Side-chain changes in a nanobody designed against the Lacihabitans DUF2384 domain-containing protein

The target was the DUF2384 domain-containing protein from Lacihabitans: MGLFVVEDVQYTYGSTPKERSVLDIIKSVREGMKYDSFANLSLKMPFTISEWSSFLHVSERTMLRYKNDNLSFDAAQTDKIYQLSMIYEKGLSVFGEKVYFDIWLNTQNVALGGLKPKELLDNSFGLGLVSDELIRIEHGVLA

The starting nanobody, numbered sequentially rather than by an antibody scheme, was: QVQLVESGGGLVQPGRSLRLSCAASGYPVSFFTMAWYRQAPGKQRELVASITSGGRTNYADSVKGRFTISRDNGKNTVYLQMNSLKPEDTAVYYCNVELLDYWGQGTQVTVSS

Computed backbone of the complex, before any changes:
């Protein structure tokens, strides 16, 4: 009775709730987010269409075309929209109120090299810096 | 995209309990604030309870002490435990991902003798 039989999880991959959830993420990102879904979430976030265009690396003209035809964003764009949404949710949780977090996003921050946090959202390294700073605020503000 | 399916509604007597479930698919909802709303006939849809990604909860005054929202991120599911049900709780209950503005189709809860 070998440990190898017990530890052979490759045969059961995709069958647990956690593994099915990860595969659903991959599938959802590959399908792409429709513009109407993006438009709804963007109304709840403090970014202009120009800022979103910068975050997603598309022109405003391309954004207008997506809007007019309810096109789906590609996989990279959709992934970025979800990453920004998750960071925004984290910030709301940390600051407690939308107004406080939106002010923080638009205020020069010494811990971020004097930049506004929203200026860092156009690339994955910047997202990491903002995410790490939110975690530090959550865990270290009172310590 | 994200799909939300509510279940657990039904007809119950006053004073009894129900547990609603909201199963999400298409994306993990663990990162997002989840909410339950309800809409009675002829009334506006109202917030019942919400739970943040960090587990912080908020309740409408009319349900405080009677209802409990919870989440099981491993099952990508959110629950509403409804105790001491009153006829005034009769409504269609909707699950919602607040930031993404995704809604389920709703589950009917009817409290009557």

All structures and binding outcomes described here were computed, not measured.

1. With T33Y and L99E engineered into the binder, the target was predicted to find it a far looser partner. In the parent, T33 of CDR1 hydrogen-bonded to target E89 through both backbone and side chain, while L99 of CDR3 lay against target M45, S85, Y88 and E89. The candidate could not be placed reliably, so its contacts were unknown. Glutamate probably suited a partly nonpolar site beside E89 poorly, and tyrosine could hardly reproduce threonine's short reach, but the two effects were not separated. The parent was kept.

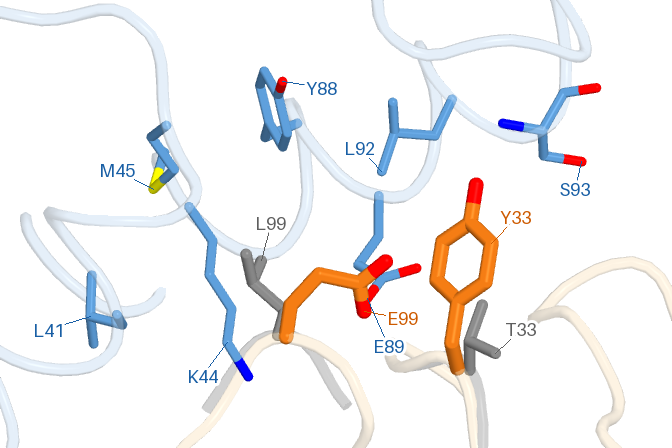
L99E and T33Y are laid onto the parent's pose, with old side chains gray, new ones orange and target residues, including M45, Y88 and E89, blue. Throughout, dashed lines are the polar contacts of just the one model drawn; the description keeps to bonds found in a majority of the models.

2. Under T52L, predicted binding to the target was better. Threonine at this CDR2 position had made no steady contact, whereas leucine rested against target L92 and S93, suggesting that a longer nonpolar side chain could cover more of that helix. The pose also shifted: the backbone hydrogen bond of binder G26 moved from target S28 to D24, binder P28 moved from target I25 to V22, and binder F32 replaced Y27 against target Y82. This candidate became the parent.

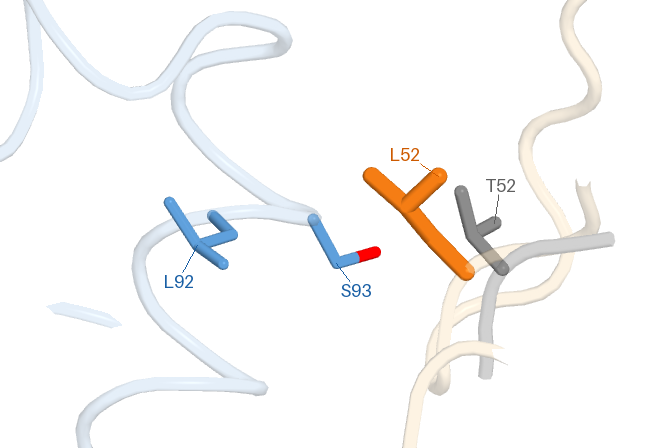
T52L is shown with target L92 and S93.

3. The model output for G26S with E98W was improved binding to the target. In CDR3, W98 kept the backbone hydrogen bond that glutamate had made to target K44 and added packing against target K44, L92 and K98. A broad indole ring suits both leucine and the hydrocarbon stems of lysines. In CDR1, S26 lost the hydrogen bond to target D24 and only grazed the surface. Tryptophan was therefore the likelier source of the gain, although this pairing could not establish it. Both changes were carried forward.

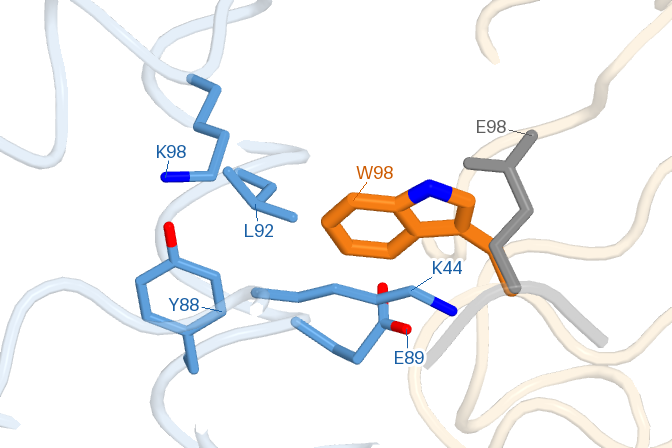
E98W is shown with target K44, Y88, E89, L92 and K98.

4. Edited by T33N and W98E, the binder was expected to bind the target far less strongly. No dependable pose emerged. The changes removed the ring that had covered target K44, L92 and K98 and replaced the hydroxyl that had bonded to target E89. Because earlier designs had docked with glutamate at binder position 98, asparagine at 33 may have contributed, perhaps by presenting its hydrogen-bond donor at an unsuitable distance. Neither change was retained.

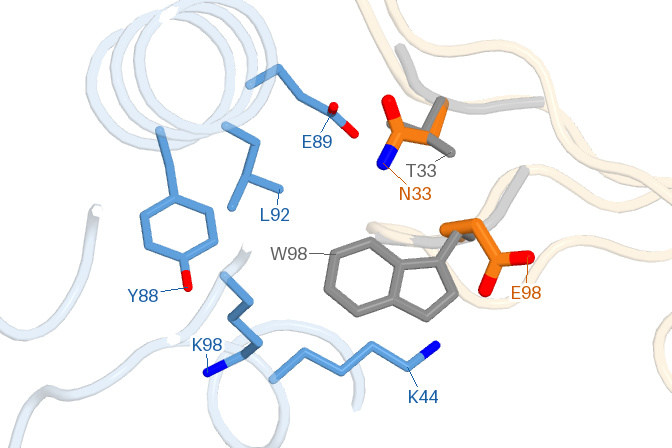
W98E and T33N are laid onto the parent's pose beside target K44, E89, L92 and K98.

5. Once S53I and W98P were introduced, the target was modelled as having a much looser partner. P98 preserved the backbone hydrogen bond to target K44 but none of tryptophan's packing. In CDR2, I53 exchanged serine's hydrogen bond to the backbone of target E89 for packing against E89 and K90. Either loss could have mattered, and proline may also have constrained CDR3. The parent stood.

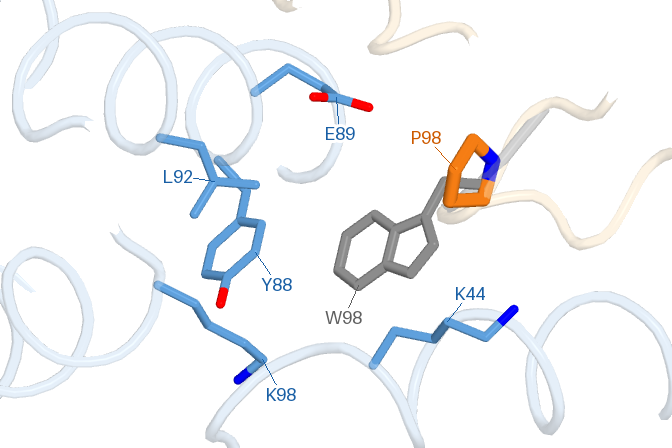
W98P is shown with target K44, Y88, E89, L92 and K98.

6. Under F32L and S53G, computed binding was worse. Binder L32 touched target E89 as phenylalanine had, while G53 gave up the hydrogen bond to that residue's backbone and merely brushed target S93. Elsewhere, binder W98 gained contact with target Y88, but binder N76 left target P17 and K18. A smaller side chain in CDR1 and a more flexible CDR2 may have loosened the fit, though the contacts singled out no cause. The candidate was set aside.

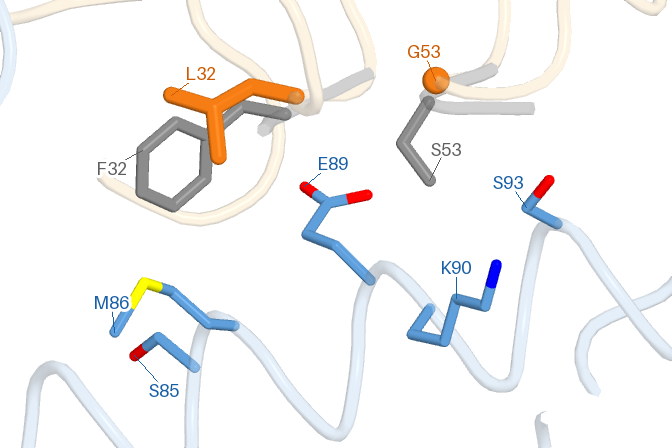
F32L and S53G are shown with target S85, M86, E89, K90 and S93.

7. For S26Q with L99H, the model returned severely impaired binding. The candidate had no trustworthy pose. In the parent, S26 had only skimmed target S21, D24 and I25, whereas L99 had nestled among target L41, M45, S85 and E89. A polar imidazole ring in that partly hydrophobic site seemed the more probable cause, although glutamine could not be excluded. Both changes were dropped.

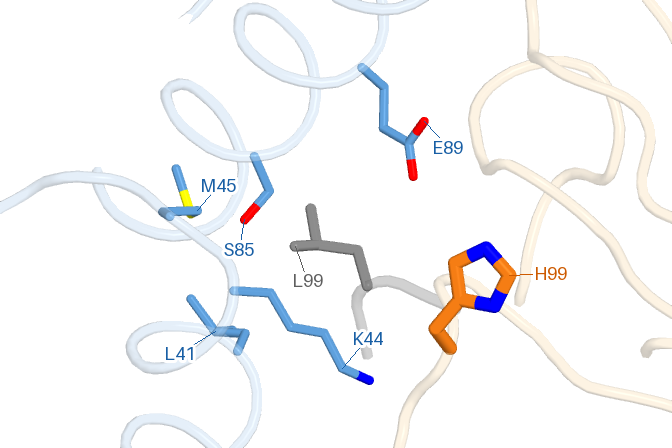
L99H is laid onto the parent's pose among target L41, K44, M45, S85 and E89.

8. When edited by W98Y alone, the binder was predicted to hold the target much less strongly. Tyrosine maintained the backbone hydrogen bond and packing with target K44, but lost target L92 and K98, and the pose shifted. This single change showed that an aromatic ring as such was insufficient in the model. Tryptophan's larger ring system was apparently needed to span the distance from target K44 to L92 and K98, and it stayed.

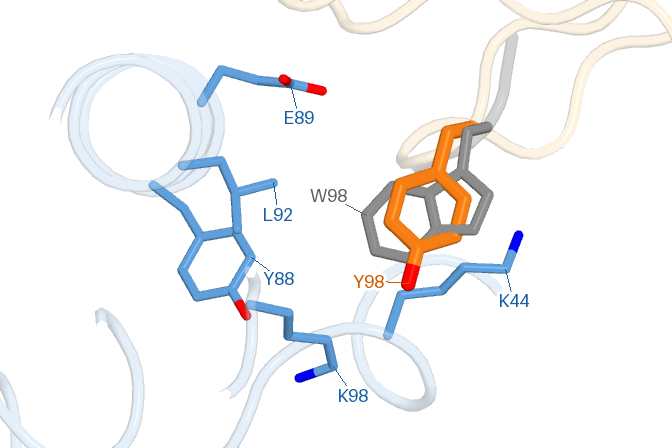
W98Y is shown with target K44, Y88, E89, L92 and K98.

9. With Y27L and T33Y built in, the binder was expected to make a far looser partner for the target. Binder Y27 had lightly touched target S21 and I25, and L27 found no lasting contact. Y33 lost both of threonine's hydrogen bonds to target E89 and lay against target S131 in a different pose. The bulky ring may not have fitted beside E89, so its new contact more likely reflected displacement than a useful gain. The parent was unchanged.

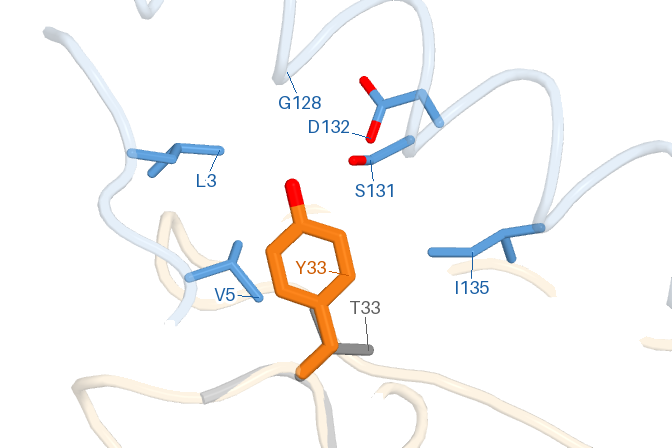
T33Y is shown near target G128, S131, D132 and I135, with the parent laid onto the candidate's pose.

10. Under P28L and R56N, modelled binding to the target was better. In CDR1, proline had touched target S21, V22 and I25; leucine lay against D24 and I25, while neighbouring binder Y27 gained packing with target R20 and S21 and a backbone hydrogen bond to S21. In CDR2, N56 traded arginine's contact with target G96 for a hydrogen bond to the backbone of target S93. Removing proline may have let CDR1 settle closer, and the short amide may have suited the exposed backbone, but neither was tested alone. Both were adopted, despite the loss of the bond from binder S53 to target E89.

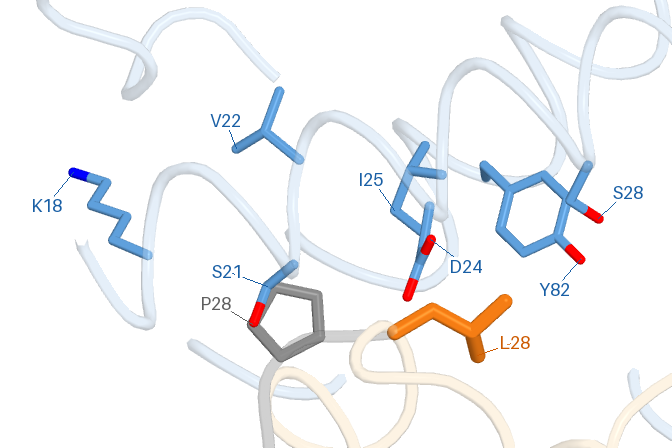
P28L is shown with target residues including S21, V22, D24 and I25.

11. The model output for F31I with W98Q was greatly impaired binding. In CDR1, F31 had bridged target S21, V22, I25 and M86, of which isoleucine reached only M86. Q98 retained just the backbone hydrogen bond to target K44, and binder Y27 and S30 lost their hydrogen bonds to target S21. Removing large rings from both loops presumably left too little close packing. The changes were discarded.

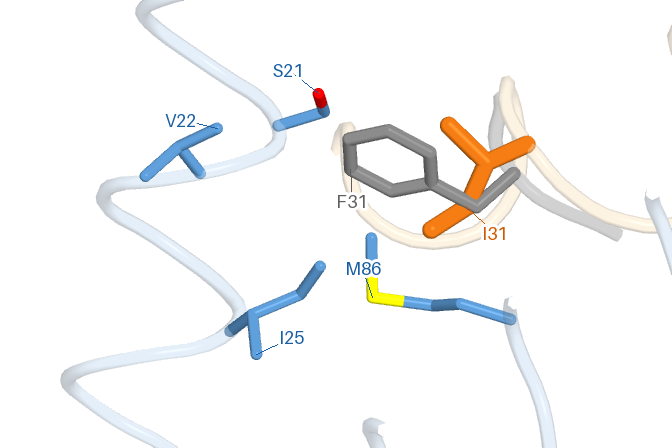
F31I is shown with target S21, V22, I25 and M86.

12. Carrying Y27N and T33D, the binder was predicted to bind far less strongly. Its position on the target could not be assigned with confidence. In the parent, Y27 had lain against target R20 and S21, with backbone hydrogen bonds to S21 and D24, and T33 had bonded to target E89. Aspartate would put a negative charge where a hydroxyl had met that glutamate, and asparagine offered less packing surface than tyrosine, so both were plausible causes. The parent remained.

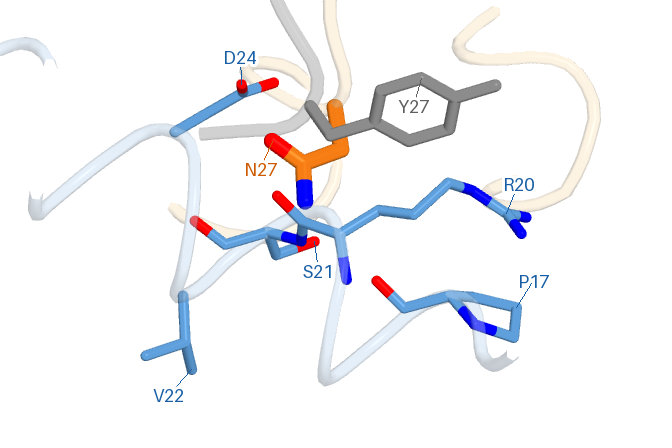
Y27N is laid onto the parent's pose beside target P17, R20, S21, V22 and D24.

13. With F31I and L99F engineered in, the target was expected to find the binder a looser partner. I31 held target I25 and M86 but lost S21 and V22, and binder Y27 and S30 again lost their hydrogen bonds to target S21. F99 kept target L41, K44 and M45, exchanged S85 for Y88 and E89, and formed a backbone-to-backbone hydrogen bond with L41. The site thus seemed able to house a larger nonpolar group, and the cost may have arisen in CDR1, although the pairing left this open. Neither change was kept.

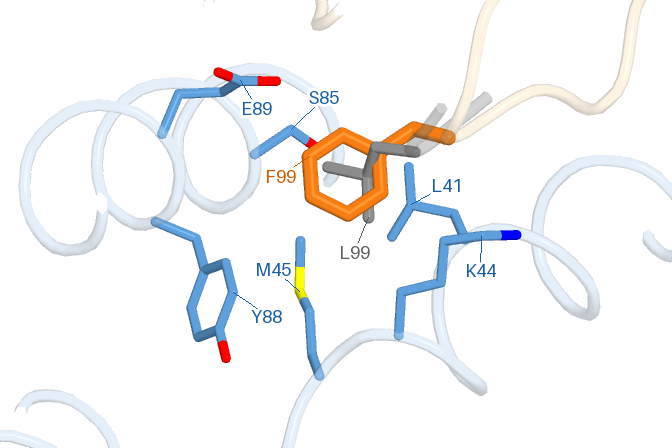
L99F is shown with target L41, K44, M45, S85, Y88 and E89.

14. Under S26K and S53N, binding was computed to be worse. The two serines had made only glancing contact, with target D24 and E89 respectively. K26 leaned on target D24 and made a backbone hydrogen bond to target S21, and N53 made one to target S93. However, lysine brought its positive charge near target R20, and binder Y27 lost its R20 packing and backbone hydrogen bonds while moving against target D24 and I25. Repulsion and this rearrangement may have outweighed the new bonds. The parent was retained.

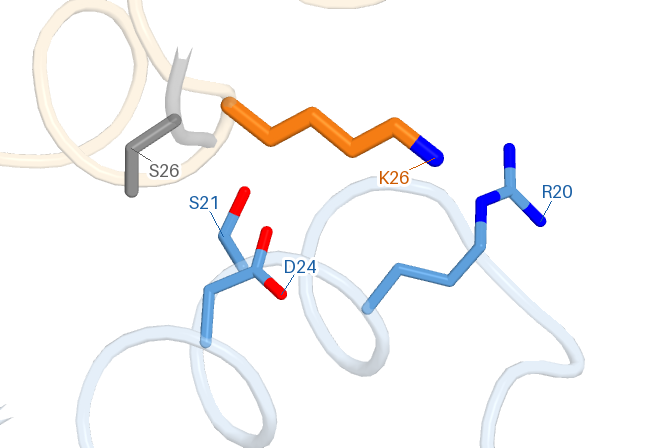
S26K is shown with target R20, S21 and D24.

15. For D101Y, the model gave sharply impaired binding to the target. This CDR3 aspartate had packed against and hydrogen-bonded to target N40, and had formed a salt bridge with target K44. With tyrosine, no reliable pose was found. Since the change came alone, it implicated this position directly, probably through the lost charge pairing, the added bulk or both. Aspartate was kept.

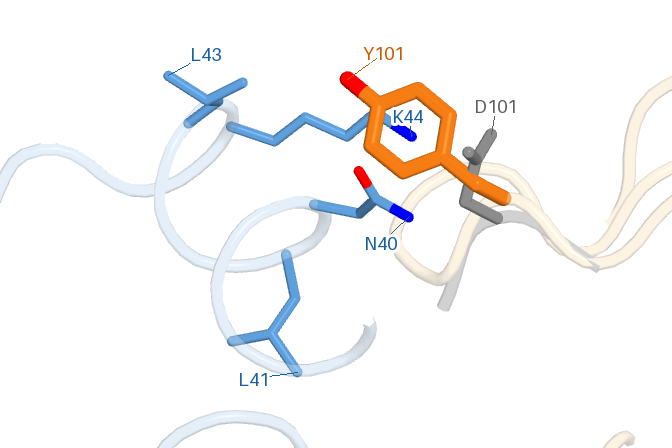
D101Y is laid onto the parent's pose beside target N40, L41, L43 and K44.

The best design overall was candidate 10, which carried G26S, P28L, T52L, R56N and E98W. It had a confidently modelled interface and was predicted to bind far better than the starting nanobody. Its sequence was: QVQLVESGGGLVQPGRSLRLSCAASSYLVSFFTMAWYRQAPGKQRELVASILSGGNTNYADSVKGRFTISRDNGKNTVYLQMNSLKPEDTAVYYCNVWLLDYWGQGTQVTVSS

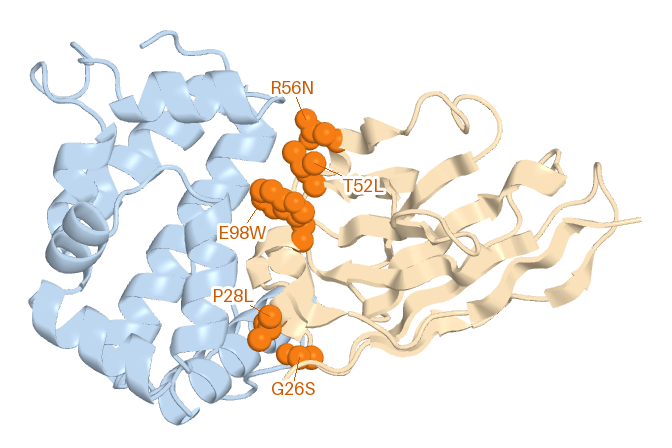
The final complex is shown with the target pale blue, the binder pale orange and the side chains that differ from the start as orange spheres.

Taken together, the predictions favored a CDR3 gathered around target K44: tryptophan at binder position 98 to reach target L92 and K98, leucine at 99 against target L41 and M45, and aspartate at 101 for the salt bridge. In CDR2 they favored leucine at 52 against target L92 and S93. The evidence was firmest for binder positions 52, 98 and 101, each of which was changed alone.

Paired changes more tentatively favored threonine at binder position 33 for hydrogen bonding to target E89, aromatic rings at 27, 31 and 32, leucine at 28 against target I25, and asparagine at 56 facing the backbone of target S93. The predictions argued against shrinking binder W98 or putting a bulky neutral ring at 101 and, less directly, against replacing T33, placing polar or charged groups at 99, or bringing positive charge near target R20.